Side-chain changes in a minibinder for NusA

The surface that this binder covers lies on the probable transcription termination protein NusA from Candidatus Marsarchaeota. It runs from a glycine-rich, positively charged loop, across hydrophobic helical side chains and a neighbouring strand, to a proline-containing loop and the helix nearby. The binder is a helical miniprotein of 88 residues. Every structure here is computed rather than measured, as is every gain, loss or neutral result.

Target sequence: MRYIGLFESLTGASVKDCVQHGESLLFVVNPGNAGKAIGKRGSNIERVSKVLQKKVEVVEWADTLEDFVKSIFAPARILSVNLITNTDGSKRLIVVPHEEDQGLAIGKNGRNIQKARLLLKRYYDIEHVEIKSAKTLT

Starting binder sequence: MSKEEKAKKLFEKYLDVAEDNDRLKYLLYKLAQHDSSESSRKAFKRLFKEQLSKENPELSKAIVEFFKDPEGFKAFIKAAKKEFLGEN

Predicted complex (target, then binder):
Amino acid sequence: MRYIGLFESLTGASVKDCVQHGESLLFVVNPGNAGKAIGKRGSNIERVSKVLQKKVEVVEWADTLEDFVKSIFAPARILSVNLITNTDGSKRLIVVPHEEDQGLAIGKNGRNIQKARLLLKRYYDIEHVEIKSAKTLT
Amino acid sequence: MSKEEKAKKLFEKYLDVAEDNDRLKYLLYKLAQHDSSESSRKAFKRLFKEQLSKENPELSKAIVEFFKDPEGFKAFIKAAKKEFLGEN
Repeated sequence: MRYIGLFESLTGASVKDCVQHGESLLFVVNPGNAGKAIGKRGSNIERVSKVLQKKVEVVEWADTLEDFVKSIFAPARILSVNLITNTDGSKRLIVVPHEEDQGLAIGKNGRNIQKARLLLKRYYDIEHVEIKSAKTLT
Repeated sequence: MSKEEKAKKLFEKYLDVAEDNDRLKYLLYKLAQHDSSESSRKAFKRLFKEQLSKENPELSKAIVEFFKDPEGFKAFIKAAKKEFLGEN
């Protein structure tokens, strides 16, 4: 089944990718397409969910690692994004949200950090994503 | 008026303002995907104030004031989840 084509047909939004996250389908839309994906009063995203008979989520793509990380973790304020490449070539990302936004960045039951790990592994081959406190780094 | 009735009224007014504003639409969608935690309430109170005030300063003040009460915020999120996610 071609989820991307159906999503684009139903919403008019340009889609970069579709990724399964648990029981949900996560649509990564190209920059500027979130409004089309959602539709008036959420009509488009609701219609896609009904037609596909799946829960649907939307994340807006961004052309740089830092901006994409900020998009994934929105509305949590992200103070810094640091990519570390280990000696064996593996990549680790350290994300530092504002102190008040730590829980928001992680999300209920870790849902938001799990989404970030899925997407950043897929597009940037990042093995580990860590949330660190600004207090710990100072 | 109950918290749920007031939340629904404010939500409907927001939808009218956001009809032609993709940024405000996306903000409401992000809110619908979050919980009613204290962290979420503080973050969305800040974001609604920042993003709505230029478009509709009176509605921005009303929503920000309504979000000061955790039960008001919870009722607003419930309305957004029902509309955008089909939740109860």

At the start, binder helices 1 and 5 meet the basic loop at target K40 and R41. Helix 2 lays K25, Y26 and Y29 against target I38, while helix 3 places F44 and L47 on target P75. Each mutant is made from, and compared with, the current lead, which is initially this starting design.

The mutant Y26H+A43F is far inferior by the score. In the current lead, binder Y26 rests on target A34 and I38, and binder A43 just reaches target P75 and L104. The mutant cannot be placed reliably on the target, so its contacts are unknown. Histidine may cover the hydrophobic patch poorly, or phenylalanine may be too large for position 43.

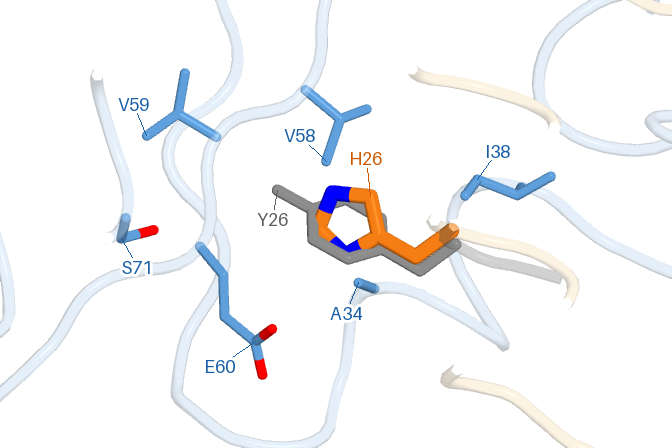
Y26H is shown near target A34, I38 and E60, with the old side chain gray, the new one orange and target residues blue. Here and below, any dashes link polar atoms that lie close in one sampled model; only those that persist from model to model count as bonds in the text.

Y26L+D35E is predicted to be harmless but brings no gain, so the current lead stays. Leucine keeps the contact with target A34 and gives up I38, while either acid at binder position 35 only grazes target K108. An aromatic ring at position 26 appears dispensable in this background.

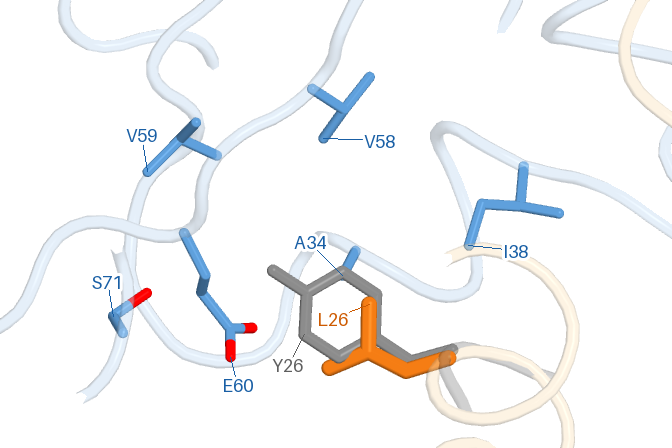
Y26L is shown beside target A34, I38 and V58.

K25R+L47E is far superior by the score and becomes the current lead. Where lysine lay against target I38, binder R25 runs along target G35, G39 and K40 and hydrogen bonds to the G35 backbone. Glycines leave the main chain accessible, which plausibly suits arginine's broad, hydrogen-donating tip. Binder E47 touches target P75 as leucine did, and binder A43 and R46 gain packing and a backbone hydrogen bond there, respectively. Either change could account for the gain.

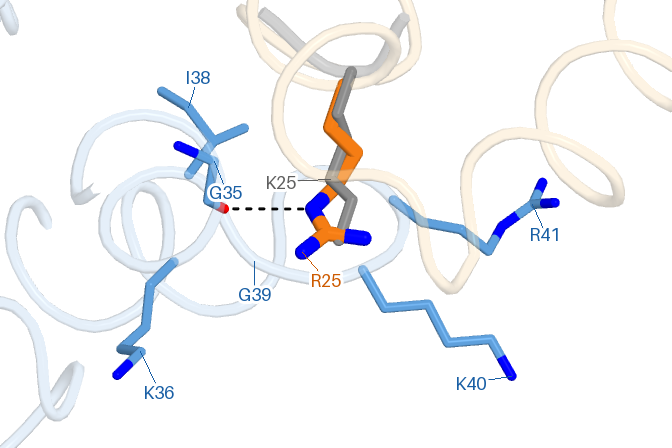
K25R is shown with target G35, I38, G39 and K40.

E47I+F84Y is predicted to be very harmful. Both side chains keep their partners: target P75 for binder I47, and target I38, R41 and G42 for binder Y84. Around P75, however, binder H34 and A43 lose contact while K30 moves in. That rearrangement, or the cost of accommodating a tyrosine hydroxyl, may matter, but the direct contacts do not explain so large a loss.

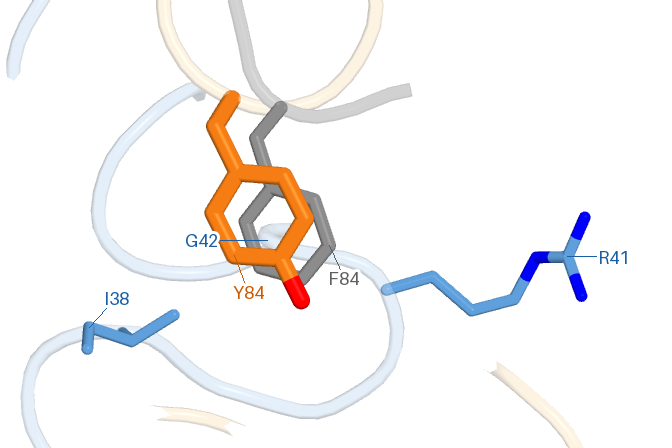
F84Y is shown with target I38, R41 and G42.

The pair E19D+E83V is predicted to be helpful and is carried forward. The shorter acid at binder position 19 still lies against target K40 but switches its salt bridge from K40 to R41. Binder V83 keeps the packing on target R41 without the former salt bridge, and binder D16 gains a bridge to that arginine. Its charge may be better served by acids gathered on helix 1, although neither change is tested alone.

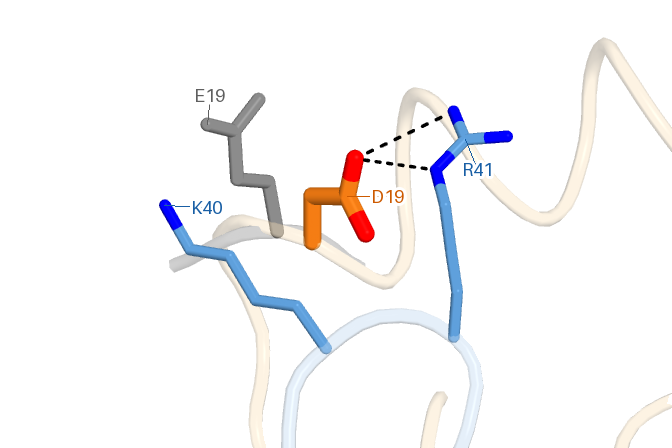
E19D is shown beside target K40 and R41.

By the score, D19E+R25K+V83Q is inferior. Binder E19 returns its salt bridge to target K40, and binder K25 retains only target I38, losing arginine's hold on the loop backbone. A salt bridge that the current lead makes between binder R23 and target E60 also disappears. A new hydrogen bond from binder Q83 to the target R41 backbone apparently does not compensate.

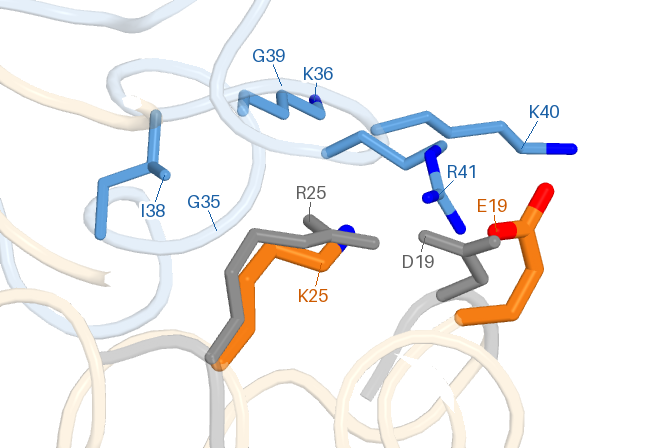
R25K and D19E are shown with target G35, I38, K40 and R41.

R23H+Y29E is predicted to be harmful. Histidine gives up the salt bridge to target E60. Binder E29 still touches target I38 and I45 and hydrogen bonds to the V58 backbone, but it lacks tyrosine's packing on V58. The lost ion pair and a charge placed among hydrophobic groups are both plausible costs, despite new contacts from binder Q33 to the target strand.

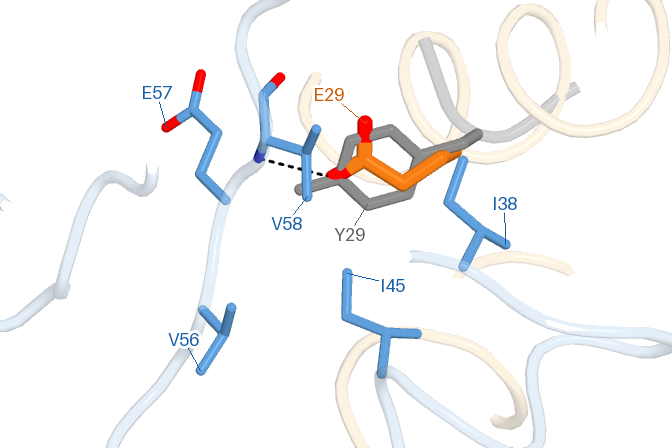
Y29E is shown among target I38, I45 and V58.

Q33R+S39E+P57K is superior by the score, and all three changes enter the current lead. Binder Q33 scarcely reached the strand, whereas R33 lies against target E57 and forms a salt bridge with it, albeit near the like charge of target R111. Binder E39 replaces serine's marginal contact with hydrogen bonds to the backbone of target G103 and L104, near the start of a helix, where carboxylates often fit well. Binder position 57 has no lasting contact before or after, so the other two changes are the likelier contributors.

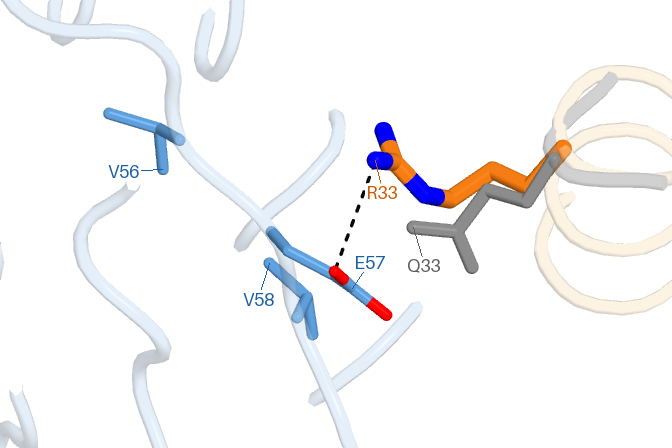
Q33R is shown against target V56, E57 and V58.

R25K+H34Q comes out far inferior by the score. Lysine still touches target G35, I38 and G39 but loses K40 and the hydrogen bond to G35. Binder Q34 only brushes target P75, on which histidine rested. Loosening two separate parts of the interface may explain the size of the drop.

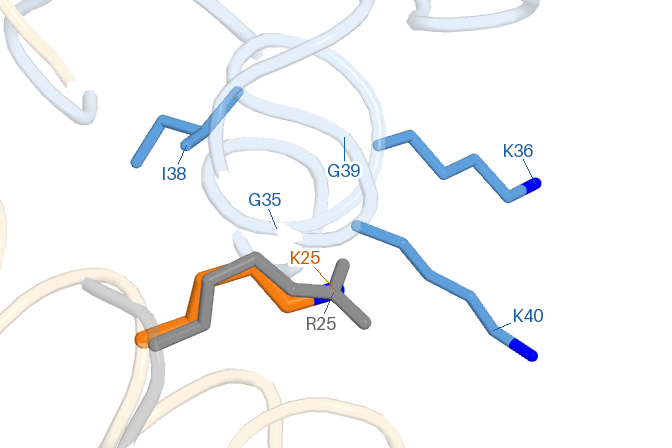
R25K is shown along target G35, I38, G39 and K40.

L15K+D22G is predicted to be harmful. Binder K15 lies against target R41 as leucine did, but now brings positive charges together. Binder G22 nearly loses contact with target G35, and binder R25 slips off target I38 and K40. Repulsion and glycine's tendency to destabilize a helix are both reasonable explanations.

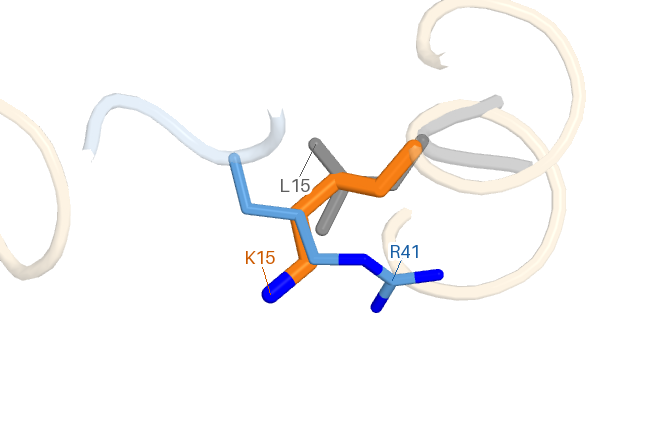
L15K is shown next to target R41.

The combination D19Q+R23N+A43Y is predicted to be very harmful, and it yields no dependable model of the complex. It removes the binder charges that paired D19 with target R41 and R23 with target E60, and puts a large ring where alanine met target P75. Both mutants with an aromatic residue at position 43 behave this way, which suggests limited room, though each carries other changes.

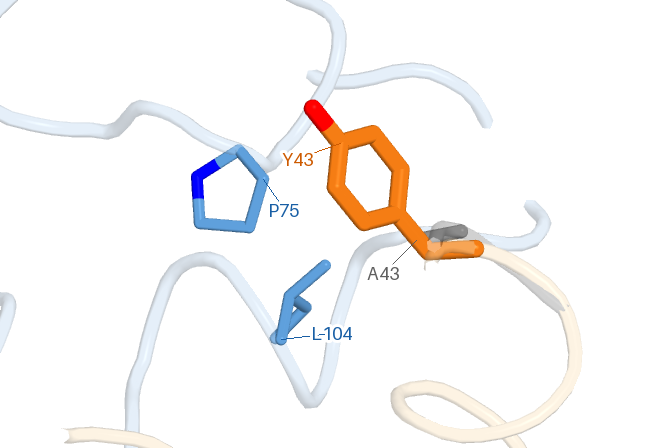
A43Y is shown with target P75 and L104.

L15Q+Y26N+F44V is far inferior by the score. Binder Q15 keeps the contact with target R41. In the current lead, binder Y26 also lies against target E60 and hydrogen bonds to its backbone, but asparagine retains only target A34 and I38. Binder V44 no longer reaches target P75, and binder A43 loses it too. Aromatic rings pack well against proline, so uncovering it may be a substantial part of the cost.

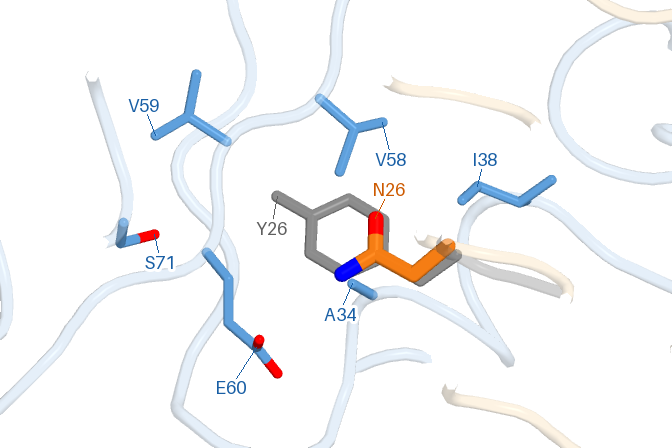
Y26N is shown near target A34, I38 and E60.

E39S+K45A is level with the current lead by the score and is not adopted. Serine forfeits the hydrogen bonds to target G103 and L104, while binder position 45 has no persistent contact in either form. Those bonds therefore seem to add little, which points indirectly to Q33R as the useful part of the earlier triple change.

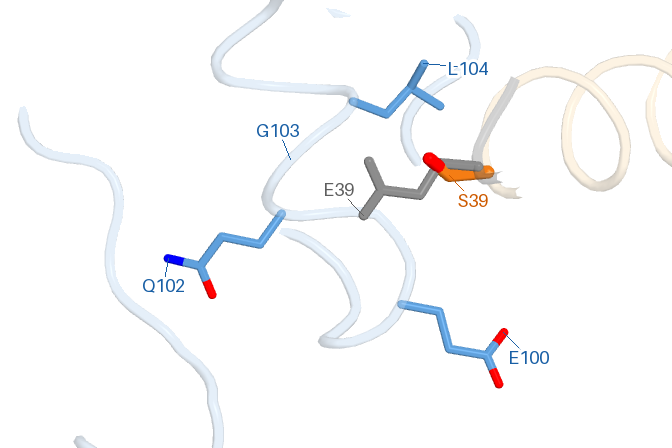
E39S is shown with target E100, G103 and L104.

E12M+Y26F+F44M is predicted to be harmful. Binder M12 cannot form the salt bridge to target R41. Lacking the hydroxyl, binder F26 loses the hydrogen bond to target E60 and packs only against target A34, while binder M44 still covers target P75. The lost polar contacts are plausible causes, but the three effects cannot be separated.

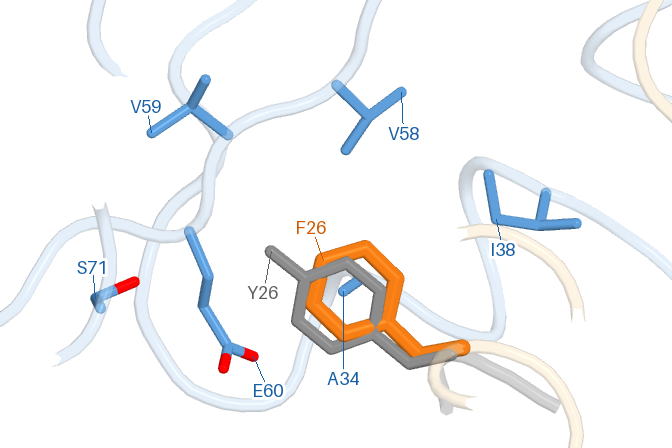
Y26F is shown beside target A34, I38 and E60.

By the score, R23K+R25K+E39A is inferior. The lysines preserve charge, yet binder K23 loses target E60 and binder K25 loses the hydrogen bond to target G35. The bridge from binder D19 to target R41 also goes. Binder A39 drops the backbone bonds that serine dropped without penalty, so the arginine replacements are the stronger suspects.

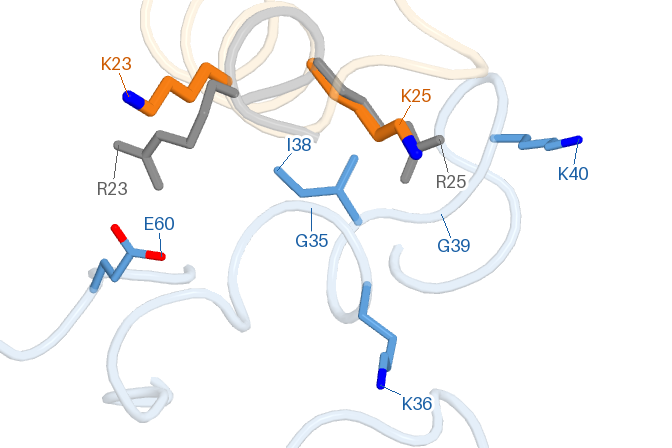
R25K and R23K are shown with target G35, K40 and E60.

E39P+E47A is predicted to be harmful. Proline removes the hydrogen bonds to target G103 and L104 and may alter binder helix 3. Alanine hardly reaches target P75, and binder H34, A43 and R46 lose their interactions with that residue too. The general retreat from the target proline offers a likely explanation.

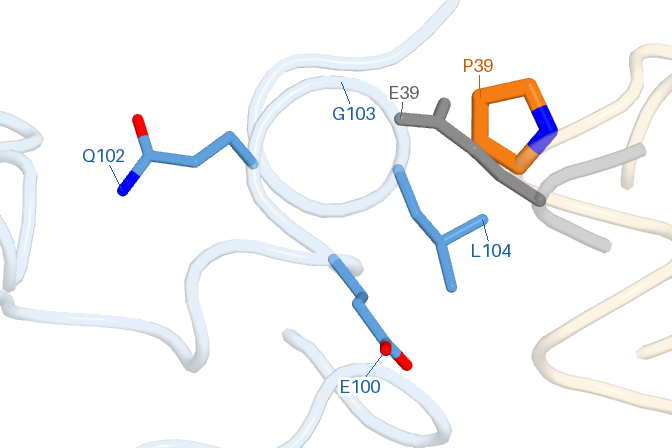
E39P is shown near target G103 and L104.

The mutant R25N+E39F is inferior by the score. Binder N25 hydrogen bonds to the backbone of target G35 and G39 but lacks arginine's packing along the loop. Binder F39 exchanges hydrogen bonds for packing against target G103 and L104. Hydrogen bonding alone may be insufficient at position 25, although the phenylalanine could also be responsible.

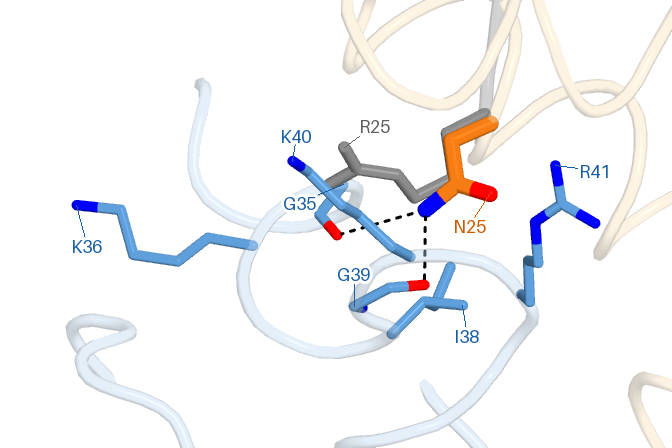
R25N is shown with target G35, G39 and K40.

L15Y+D22I is predicted to be very harmful. Binder Y15 still meets target R41 and binder I22 still meets target G35, but binder R25 loses target I38 and binder V83 loses target R41. The bulkier side chains may displace their neighbours, though these modest shifts do not fully explain the large effect.

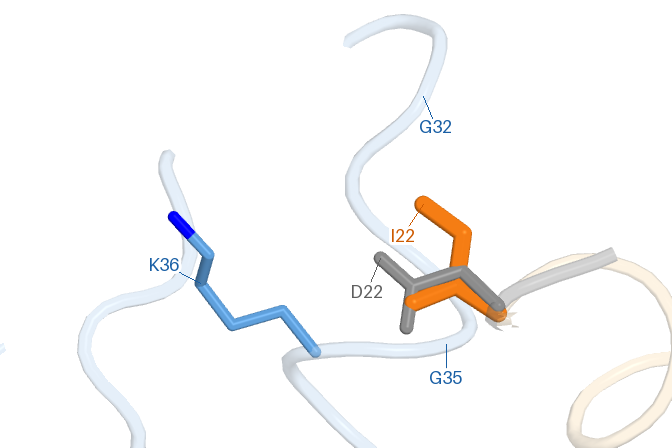
D22I is shown beside target G32, G35 and K36.

R23H+R46D is inferior by the score. Histidine again loses target E60. Binder R46 had hydrogen bonded to the target P75 backbone, paired with target D101 and lain against target R77 despite their like charges. The short, acidic D46 does none of this, and binder E47 also leaves target P75. Either arginine, or both, may matter.

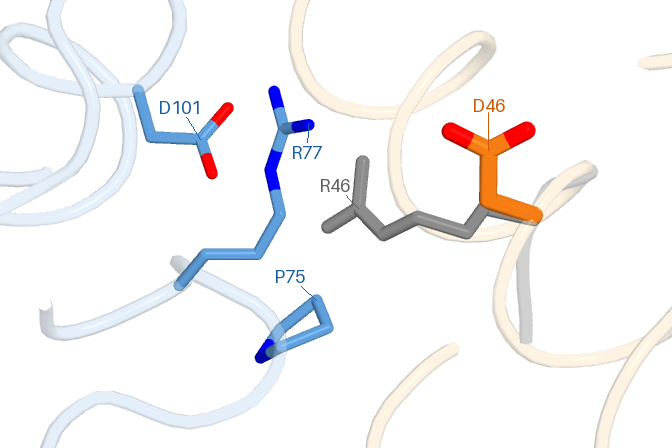
R46D is shown with target P75, R77 and D101.

The best design overall carries E19D+K25R+Q33R+S39E+L47E+P57K+E83V. It is far superior to the starting design by the score, and its interface is predicted with confidence.

Final binder sequence: MSKEEKAKKLFEKYLDVADDNDRLRYLLYKLARHDSSEESRKAFKREFKEQLSKENKELSKAIVEFFKDPEGFKAFIKAAKKVFLGEN

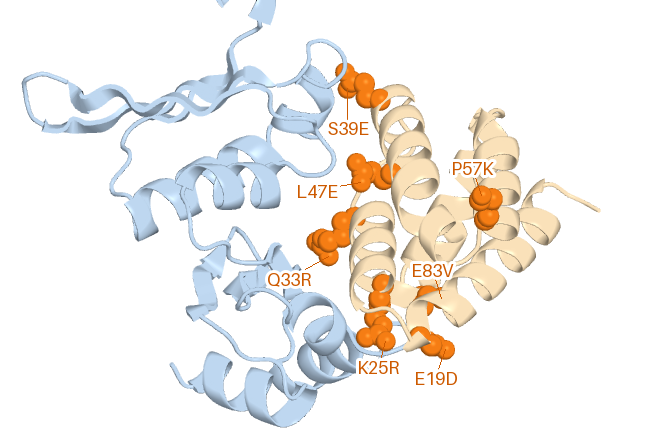
The whole final complex is shown with the target pale blue, the binder pale orange and the side chains that differ from the start as orange spheres.

Because every mutant combines changes, the preferences of single positions remain inferences. At the target's basic loop, the predictions favor binder acids E12, D16 and D19 around target R41, with nonpolar L15 and V83 packed against it and binder F84 on target I38 and G42. They favor binder D22 beside target G35, and arginine at binder position 25, where it supplies both packing and a backbone hydrogen bond.

Across the hydrophobic patch and strand, the predictions favor binder Y26 and Y29, which cover target I38 while bonding to the strand backbone, although leucine is tolerated at position 26 in the starting background. Binder R23 and R33 flank them, pairing with target E60 and E57. Target P75 is best enclosed by binder H34, a small A43, a large nonpolar F44 and E47, with binder R46 reaching its backbone and target D101. Binder position 39 accepts serine or glutamate, and positions 35 and 45 appear undemanding.

The predictions argue against replacing the interface arginines, even with lysine at binder positions 23 and 25. They also disfavor positive charge at 15, extra bulk at 15 and 22, glycine at 22, an acid at 29, aromatic rings at 43, and shortened side chains that leave target P75 uncovered.